Nanobody changes at a helical site on an ECF sigma factor

A tyrosine, set among aliphatic and charged side chains, marks the mostly helical site considered here. The target is an ECF-subfamily RNA polymerase sigma-70 factor from Rikenellaceae, possibly a single domain of it, and the binder is a nanobody. All structures and outcomes are computed, and none has been tested by experiment.

Target sequence: MLADNELVERVAKGSDASFAILHNRYRKKVLGYICMFIRRQDVAEDIAQDVFVKAYRSLVEGAYHDSGKFVPWLMRIARNMVIDYYRKDLPISIEENSAIEVKLRGMSTDDSPEKAIIRKQQDRCLRMLVDELPKEQREVVILRYYIGLSFKEIADFTDVSVNTALGRMRYAIINLKKRANVLERF

Starting nanobody: EVQLQASGGGLVQAGGSLRLSCAASGRTSSDDPMAWFRQAPGKEREFVTAINTEIDFTSYTDSVKGRFTISRDNAKNTVYLEMNSLKPEDTAVYYCATGDALGFLSLLFGVGYNYWGQGTQVTVSS

Predicted complex (target, then binder):
């Protein structure tokens, strides 16, 4: 398995096959990030395609300069396109998500089909709560736990101090706990 | 791969104090949450408290707020539970648990802890 930086160098030298490897490696991660902000699957898929088109052009035109930091760089392109999407003044808000009716049931985390279904429901409930967070809190949760950036990388990515990124995470957890307690009352 | 050893339980009079310890060995990280659960006789296991040291965050169930304090010693890879003003209803087997970083977010739903220590008995007499 070739490292990202080697593939990037080959793309810059004209290897379209190397870009296909990078695309296959990261397409699901990029789409997953966009889907945390954009609910319409068709729109999210279009934005993901545009992310890779821009990444390809940037690599072949020599605009990529951070060897060994391909994933953070790729996710920055994705973030900018999500931000651009929201700046287009979207239509009036949609009805509340009916998935709030789903209740979680405690089970061990084995590989059984029944436990896999319960884990999927728990993950969906958490994603719904994360989606209701303020923008900066939602972003830090996604970057830390779904993308896997360190808090130092998050701080650099979002142009804030590490302490600010940590604070956003702490307030995100407080908000998630408050909302989870409201759901448990039902 | 992660092993948790809970200790420090015992018999104490109501109003008394105990300090529980949970030593972790194997692969652990400050990113991973550590939690205490308890199970009273004839009852289901319940969440007591959790700590995530990376973000300096603690959470407590309402019945122990102000009486219990969770803390960590990163050098010893050990989490502590300071229990003060103990009541007979605190009588239970106390378990420590841990999971991956996503497991901390799942603690809001009472799930996601993959590694459990053996329990330590706390008995509070009237």
């Amino acid at each position: 398995m070739l490292a990202d930086n080697e593939l990037v160098e080959r793309v810059a030298k004209g290897s379209d096959a190397s870009f296909a490897i990078l695309h296959n490696r990261y397409r699901k991660k990029v789409l997953g990030y966009i889907c945390m902000f954009i609910r319409r699957q068709d729109v999210a898929e279009d934005i993901a395609q545009d992310v890779f088109v821009k990444a390809y052009r940037s690599l072949v035109e020599g605009a990529y300069h951070d060897s060994g930091k391909f994933v953070p760089w790729l996710m920055r392109i994705a973030r900018n396109m999500v931000i651009d999407y929201y700046r287009k003044d979207l239509p009036i808000s949609i009805e509340e998500n009916s998935a709030i009716e789903v209740k979680l049931r405690g089970m061990s985390t084995d590989d059984s089909p029944e436990k896999a279904i319960i884990r999927k429901q728990q993950d969906r409930c958490l994603r719904m709560l994360v989606d209701e967070l303020p923008k900066e809190q939602r972003e830090v949760v996604i970057l830390r736990y779904y993308i896997g950036l360190s808090f130092k990388e998050i701080a650099d990515f979002t142009d804030v101090s590490v302490n600010t990124a940590l604070g956003r995470m702490r307030y995100a957890i407080i908000n998630l706990k408050k909302r989870a307690n409201v759901l448990e009352r039902f | 791969e992660v092993q948790l050893q809970a200790s420090g339980g015992g018999l104490v009079q109501a109003g008394g104090s105990l300090r529980l310890s949970c030593a972790a060995s194997g692969r652990t990280s400050s990113d991973d949450p550590m939690a205490w659960f308890r199970q009273a006789p004839g009852k289901e296991r319940e969440f007591v408290t959790a700590i995530n040291t990376e973000i300096d965050f603690t959470s407590y169930t309402d019945s122990v707020k102000g009486r219990f304090t969770i803390s960590r010693d990163n050098a010893k890879n050990t989490v502590y539970l300071e229990m003060n003003s103990l009541k007979p209803e605190d009588t239970a087997v106390y378990y420590c648990a841990t999971g991956d970083a996503l497991g901390f977010l799942s603690l809001l739903f009472g799930v996601g802890y993959n590694y459990w220590g053996q329990g330590t008995q706390v008995t509070v007499s009237s």

Numbering runs sequentially along each chain and follows no antibody scheme. Each trial alters the template, meaning the best design so far. The first template is the starting nanobody, which has no reliable modelled pose.

Trial 1. S106R, placed in CDR3, shifts predicted binding very favorably. With Ser106 the nanobody has no settled position, whereas Arg106 forms a salt bridge with the target's Asp123. This charge pair plausibly anchors the loop. The variant becomes the template.

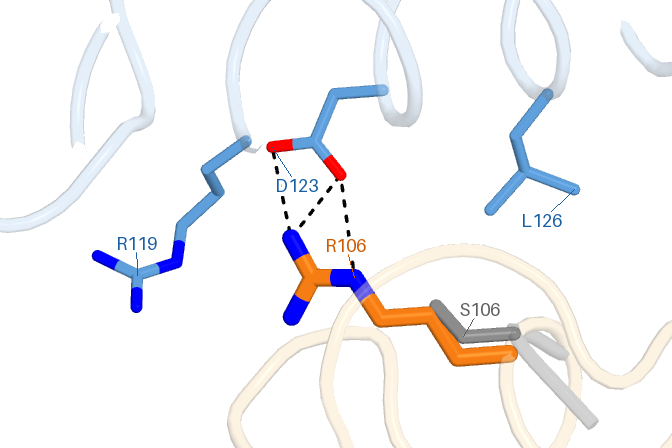
S106R beside target Arg119, Asp123 and Leu126, with the old side chain gray, the new one orange and target residues blue. In every panel, a dashed line is a polar contact in that particular model; the discussion ignores those that don't recur across predictions.

Trial 2. For the E54D variant, the computed strength of binding shrinks sharply. Glu54, in CDR2, pairs with target Arg144 and rests against Phe151, but with Asp54 no dependable pose emerges. Aspartate keeps the charge and is one methylene shorter, so reach appears to matter. Glu54 stays.

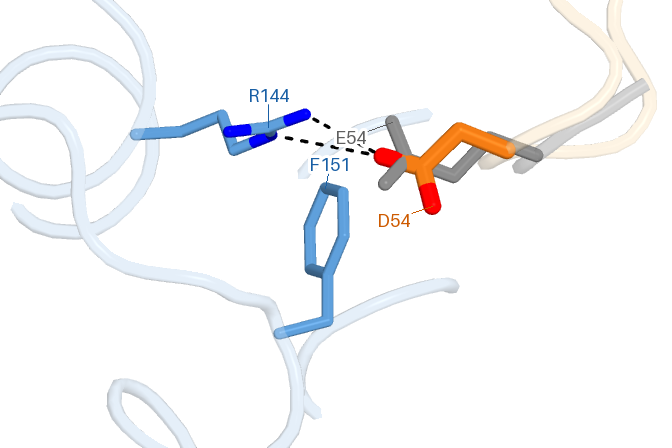
E54D with target Arg144 and Phe151.

Trial 3. With L102G, L105P and Y113D together in CDR3, predicted affinity rises above the template's. Leu102 lay against target Tyr146, while Gly102 only grazes Tyr145. Pro105 keeps the leucine's contacts with target Leu126 and Tyr145. Asp113 replaces tyrosine's packing on target Arg119 with a salt bridge, though it also nears the target's like-charged Asp111. Binder Phe57 gains contact with Arg170 and Ile174. This trial cannot apportion the credit, and all three changes are carried forward.

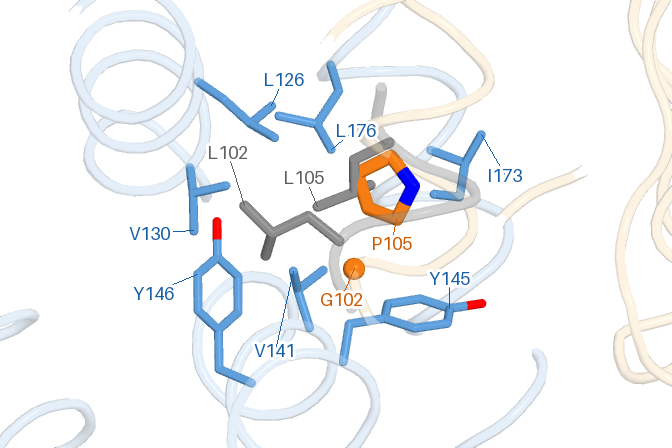
L105P and L102G amid target residues including Leu126, Tyr145 and Tyr146.

Trial 4. If L108F is made in CDR3, modelled binding goes down. Both side chains lie against target Ile173 and Lys177, so the contacts do not explain the decline, although the larger, flatter ring may fit less well. Leu108 is retained.

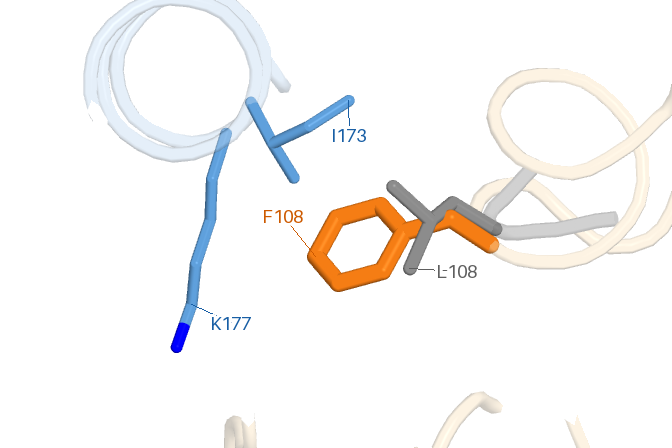
L108F with target Ile173 and Lys177.

Trial 5. D113Y shifts predicted binding very unfavorably. The restored tyrosine gives up the salt bridge to target Arg119 and finds no stable partner. Binder Pro105 gains Ile173, but Ile55, Phe57 and Val111 lose target Leu166, Arg170 and Gln122, respectively. This reversal isolates Asp113, whose attraction to Arg119 seems to outweigh any repulsion from target Asp111. The aspartate stays.

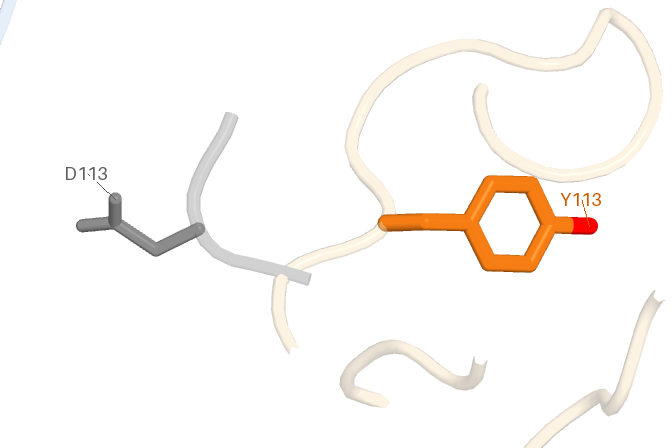
D113Y, with the old binder superposed on the new pose and no target residue near enough to draw.

Trial 6. For the R106L variant, computed binding weakens greatly. Leucine settles against target Leu126 but cannot pair with Asp123. Binder Val111 also loses Phe186, and Gly112 loses its backbone hydrogen bond to Gln122. Since serine also fares poorly here, the positive charge is probably what counts, and Arg106 remains.

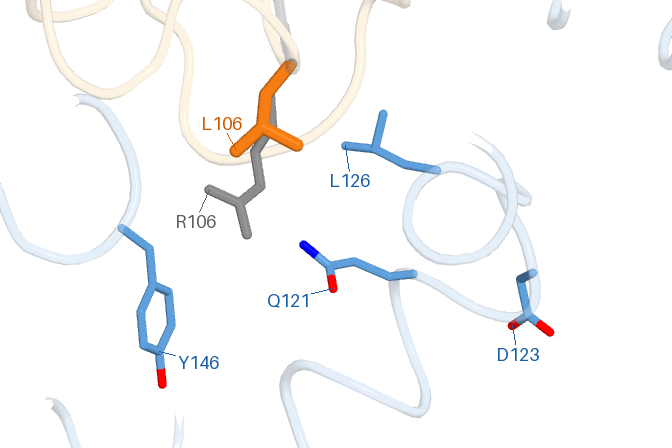
R106L with target Gln121, Asp123, Leu126 and Tyr146.

Trial 7. The predicted affinity of the N52M, L108I and F109Y variant sinks far below the template's, and no reliable pose remains. In the template, CDR2's Asn52 only brushes target Tyr145, Leu108 meets Ile173 and Lys177, and Phe109 sits among Leu126, Leu176, Lys177, Ala180 and Phe186. A hydroxyl may be unwelcome in that largely nonpolar pocket, but the effects cannot be separated. None of these changes is kept.

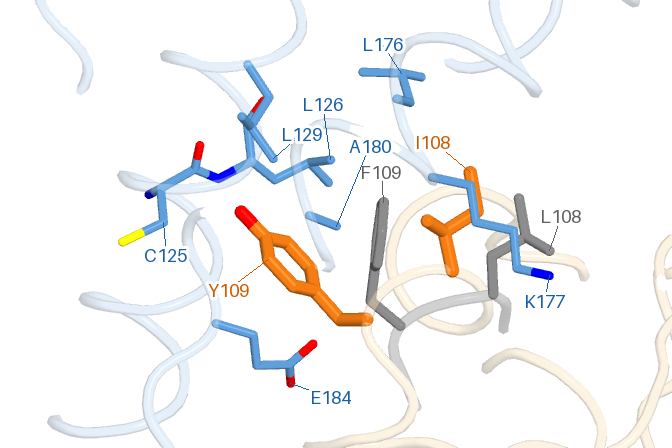
F109Y and L108I amid target residues including Leu126, Leu176, Lys177 and Ala180.

Trial 8. When F109E is made alone, modelled binding drops steeply. Glutamate forfeits the ring's packing and lies near the target's similarly charged Glu184. Binder Phe57 loses Arg170 and Ile174, and Val111 loses Phe186. An emptied hydrophobic pocket and charge repulsion are the likely causes, and Phe109 stays.

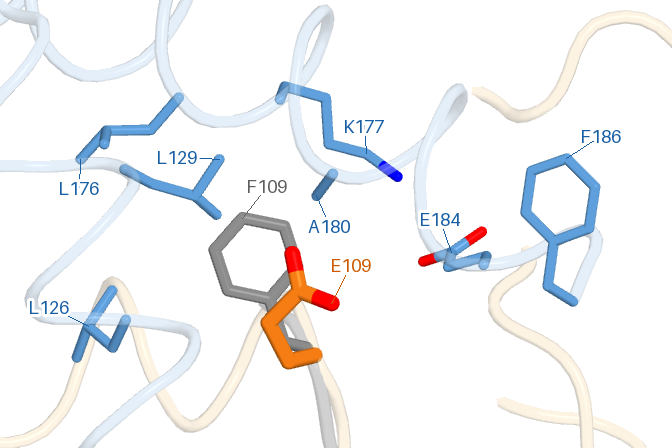
F109E with target Leu126, Leu176, Glu184, Phe186 and their neighbors.

Trial 9. I55A, placed in CDR2, moves predicted binding strongly for the worse and leaves no trustworthy pose. Ile55 nestles against target Phe151, Leu166, Met169 and Arg170, and its backbone hydrogen-bonds to Arg170. Alanine could in principle keep that bond, which suggests that the missing nonpolar bulk is responsible. Ile55 is kept.

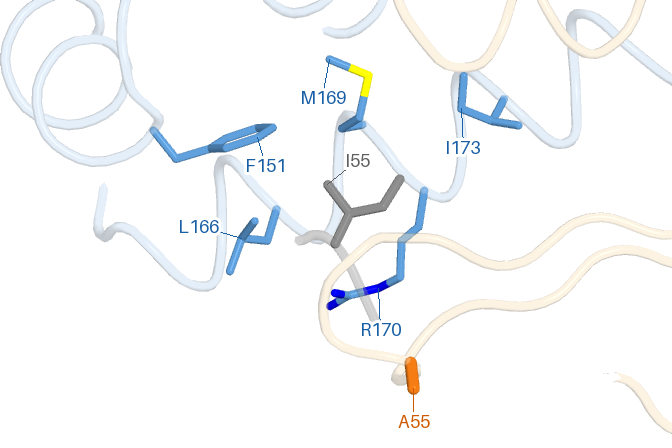
I55A, superposed on the earlier design's pose, with target Phe151, Leu166, Met169, Arg170 and Ile173.

Trial 10. For the G103S variant, the computed strength of binding persists at about the same level. Gly103, in CDR3, only skims target Tyr145, and serine makes no lasting contact. The position appears peripheral, and the loss of binder Gly112's hydrogen bond to Gln122 has little evident cost. The template keeps glycine.

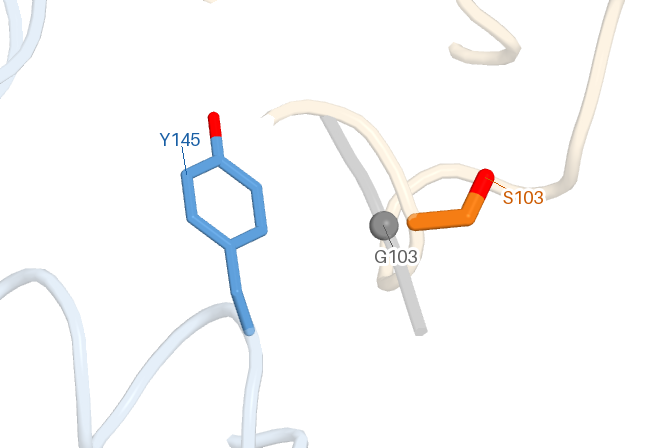
G103S with target Tyr145.

Trial 11. The G102L variant's predicted affinity climbs above the template's. Where glycine hardly reached target Tyr145, the restored leucine lies against Arg144 and Gly148, presumably covering surface that glycine left bare. The gain in trial 3 therefore probably came despite L102G. This variant becomes the template.

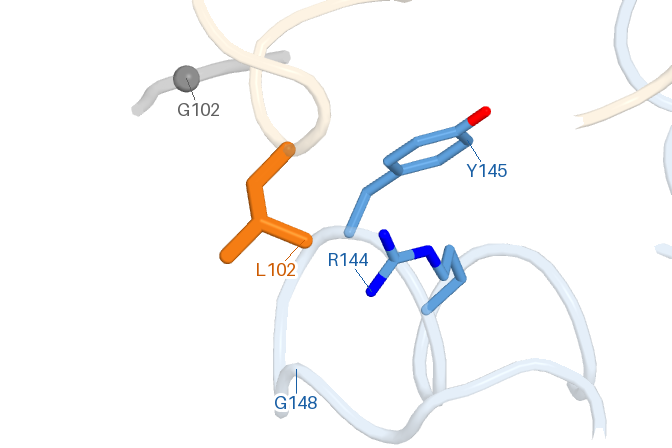
G102L, with the old binder superposed on the new pose, beside target Arg144, Tyr145 and Gly148.

Trial 12. If P105R is made, modelled binding falls heavily and the pose becomes uncertain. Pro105 rests on target Leu126 and Tyr145, as leucine did before it. A long, charged side chain is probably ill suited to this nonpolar patch. Pro105 remains.

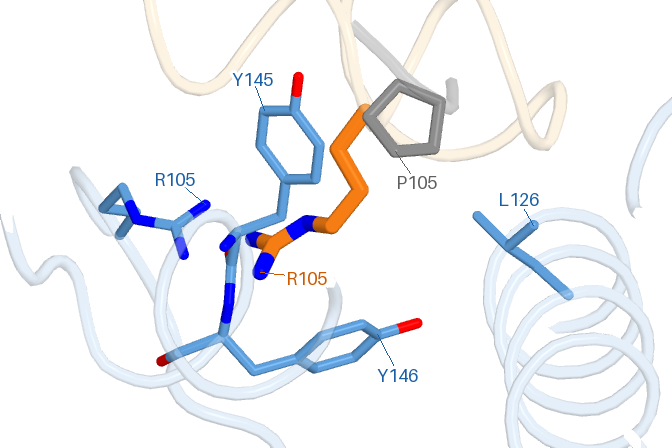
P105R, superposed on the earlier design's pose, with the target's Arg105, Leu126, Tyr145 and Tyr146.

Trial 13. F104L, placed in CDR3, shifts predicted binding very unfavorably. Leucine touches target Tyr145 and Ile173 just as phenylalanine does. However, binder Leu102 trades Arg144 and Gly148 for Tyr145, and Phe57 loses Arg170. The aromatic ring may hold the neighboring residues in register, and it is retained.

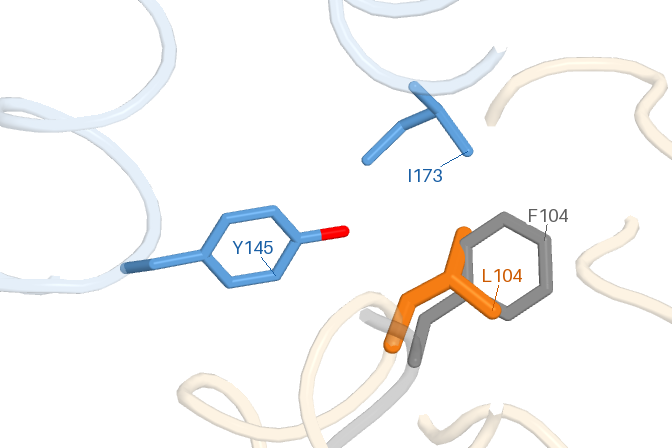
F104L with target Tyr145 and Ile173.

Trial 14. For the P105G variant, computed binding diminishes greatly, and no credible pose is found. Glycine has no side chain to lay on target Leu126 and Tyr145, and it also loosens the backbone. Because leucine supported a pose earlier, lost nonpolar contact is a plausible cause. Proline stays.

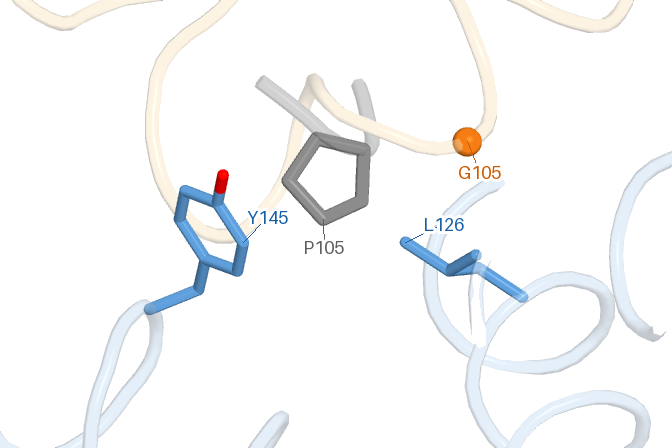
P105G with target Leu126 and Tyr145.

Trial 15. With D56G, L102G and F109V, predicted affinity falls far below the template's. CDR2 position 56 merely grazes target Arg170 either way, Gly102 gives up Arg144 and Gly148, and Val109 reaches only Leu176 and Lys177. The pose moves, parting binder Phe104 from Ile173 and Pro105 from Leu126. Trial 11 implicates L102G, but the share of each change is unknown. The template stands.

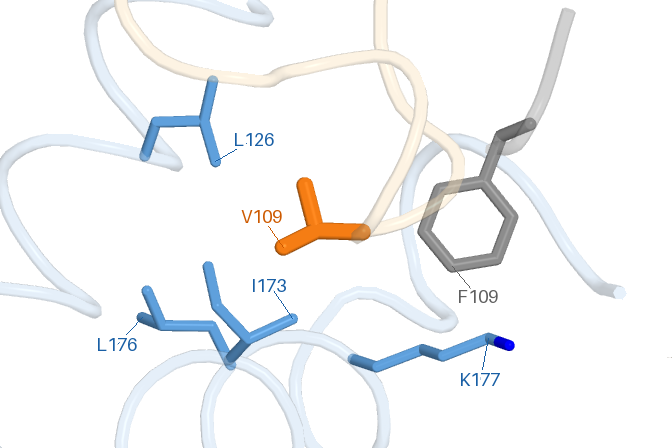
F109V, with the old binder superposed on the new pose, beside target Leu126, Ile173, Leu176 and Lys177.

Trial 16. If F57I, L102I and L108D are made together, modelled binding goes down sharply and no firm pose survives. In the template, CDR2's Phe57 covers target Arg170, Ile173 and Ile174, Leu102 meets Arg144 and Gly148, and Leu108 meets Ile173. Losing a ring, altering a branch point or putting charge against Ile173 could each contribute. All three changes are dropped.

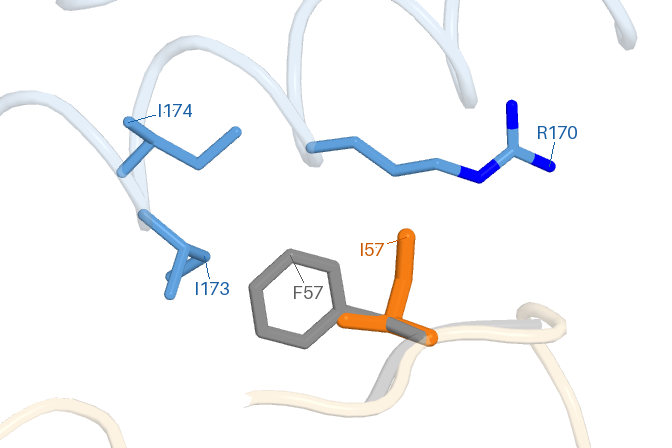
F57I, superposed on the earlier design's pose, with target Arg170, Ile173 and Ile174.

Trial 17. L102G, F109V and V111L together shift predicted binding unfavorably. Gly102 only brushes target Lys103 and Tyr145, Val109 loses Leu126 and Phe186, and Leu111 exchanges Gln122 and Phe186 for Leu126 and Glu184. In the displaced pose, binder Phe104 leaves Ile173 for Leu126 and Leu176, Pro105 loses Leu126, and Arg106 nears the target's positive Arg119. The repacking apparently fails to make up for these losses, though no single change can be blamed. The template is unchanged.

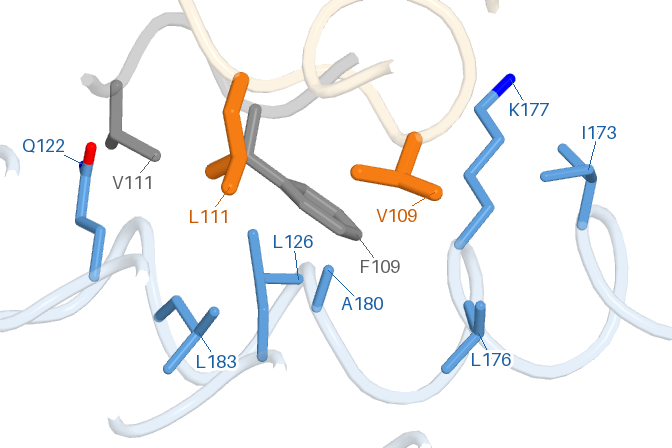
F109V and V111L, with the old binder superposed on the new pose, amid target residues including Gln122, Leu126, Leu176 and Lys177.

The best design is that of trial 11, which differs from the start by L105P, S106R and Y113D. It is predicted to bind far better than the starting nanobody, with moderate confidence in the modelled interface.

Final nanobody: EVQLQASGGGLVQAGGSLRLSCAASGRTSSDDPMAWFRQAPGKEREFVTAINTEIDFTSYTDSVKGRFTISRDNAKNTVYLEMNSLKPEDTAVYYCATGDALGFPRLLFGVGDNYWGQGTQVTVSS

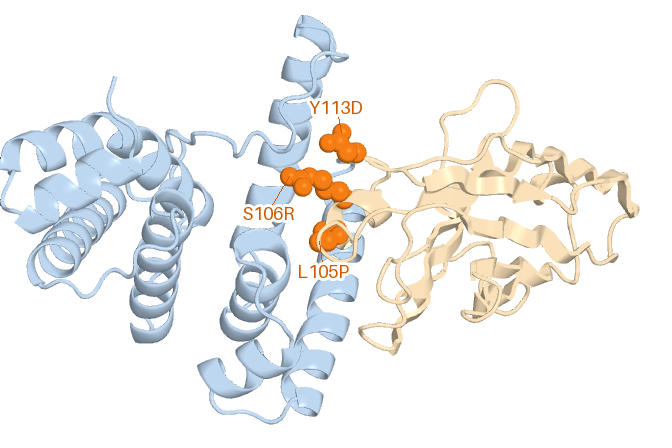
The whole final complex, with the target pale blue, the binder pale orange and side chains that differ from the start as orange spheres.

The predictions favor a hydrophobic core supported by salt bridges. On the binder, these call for arginine at 106 facing target Asp123, aspartate at 113 facing Arg119, and the full length of glutamate at 54 facing Arg144. The favored core has Ile55 against target Phe151, Leu166 and Met169, Phe104 against Tyr145 and Ile173, and Phe109 in the pocket around Leu176, with leucines at 102 and 108 and a nonpolar residue such as proline at 105. Binder Phe57, Val111 and framework Phe47 add packing but are not tested singly, while position 103 tolerates serine. The predictions argue against breaking the charge pairs, shrinking the side chains at 55, 102, 104 or 105, enlarging Leu108 to phenylalanine, and placing charge on the nonpolar surfaces met by 105 and 109.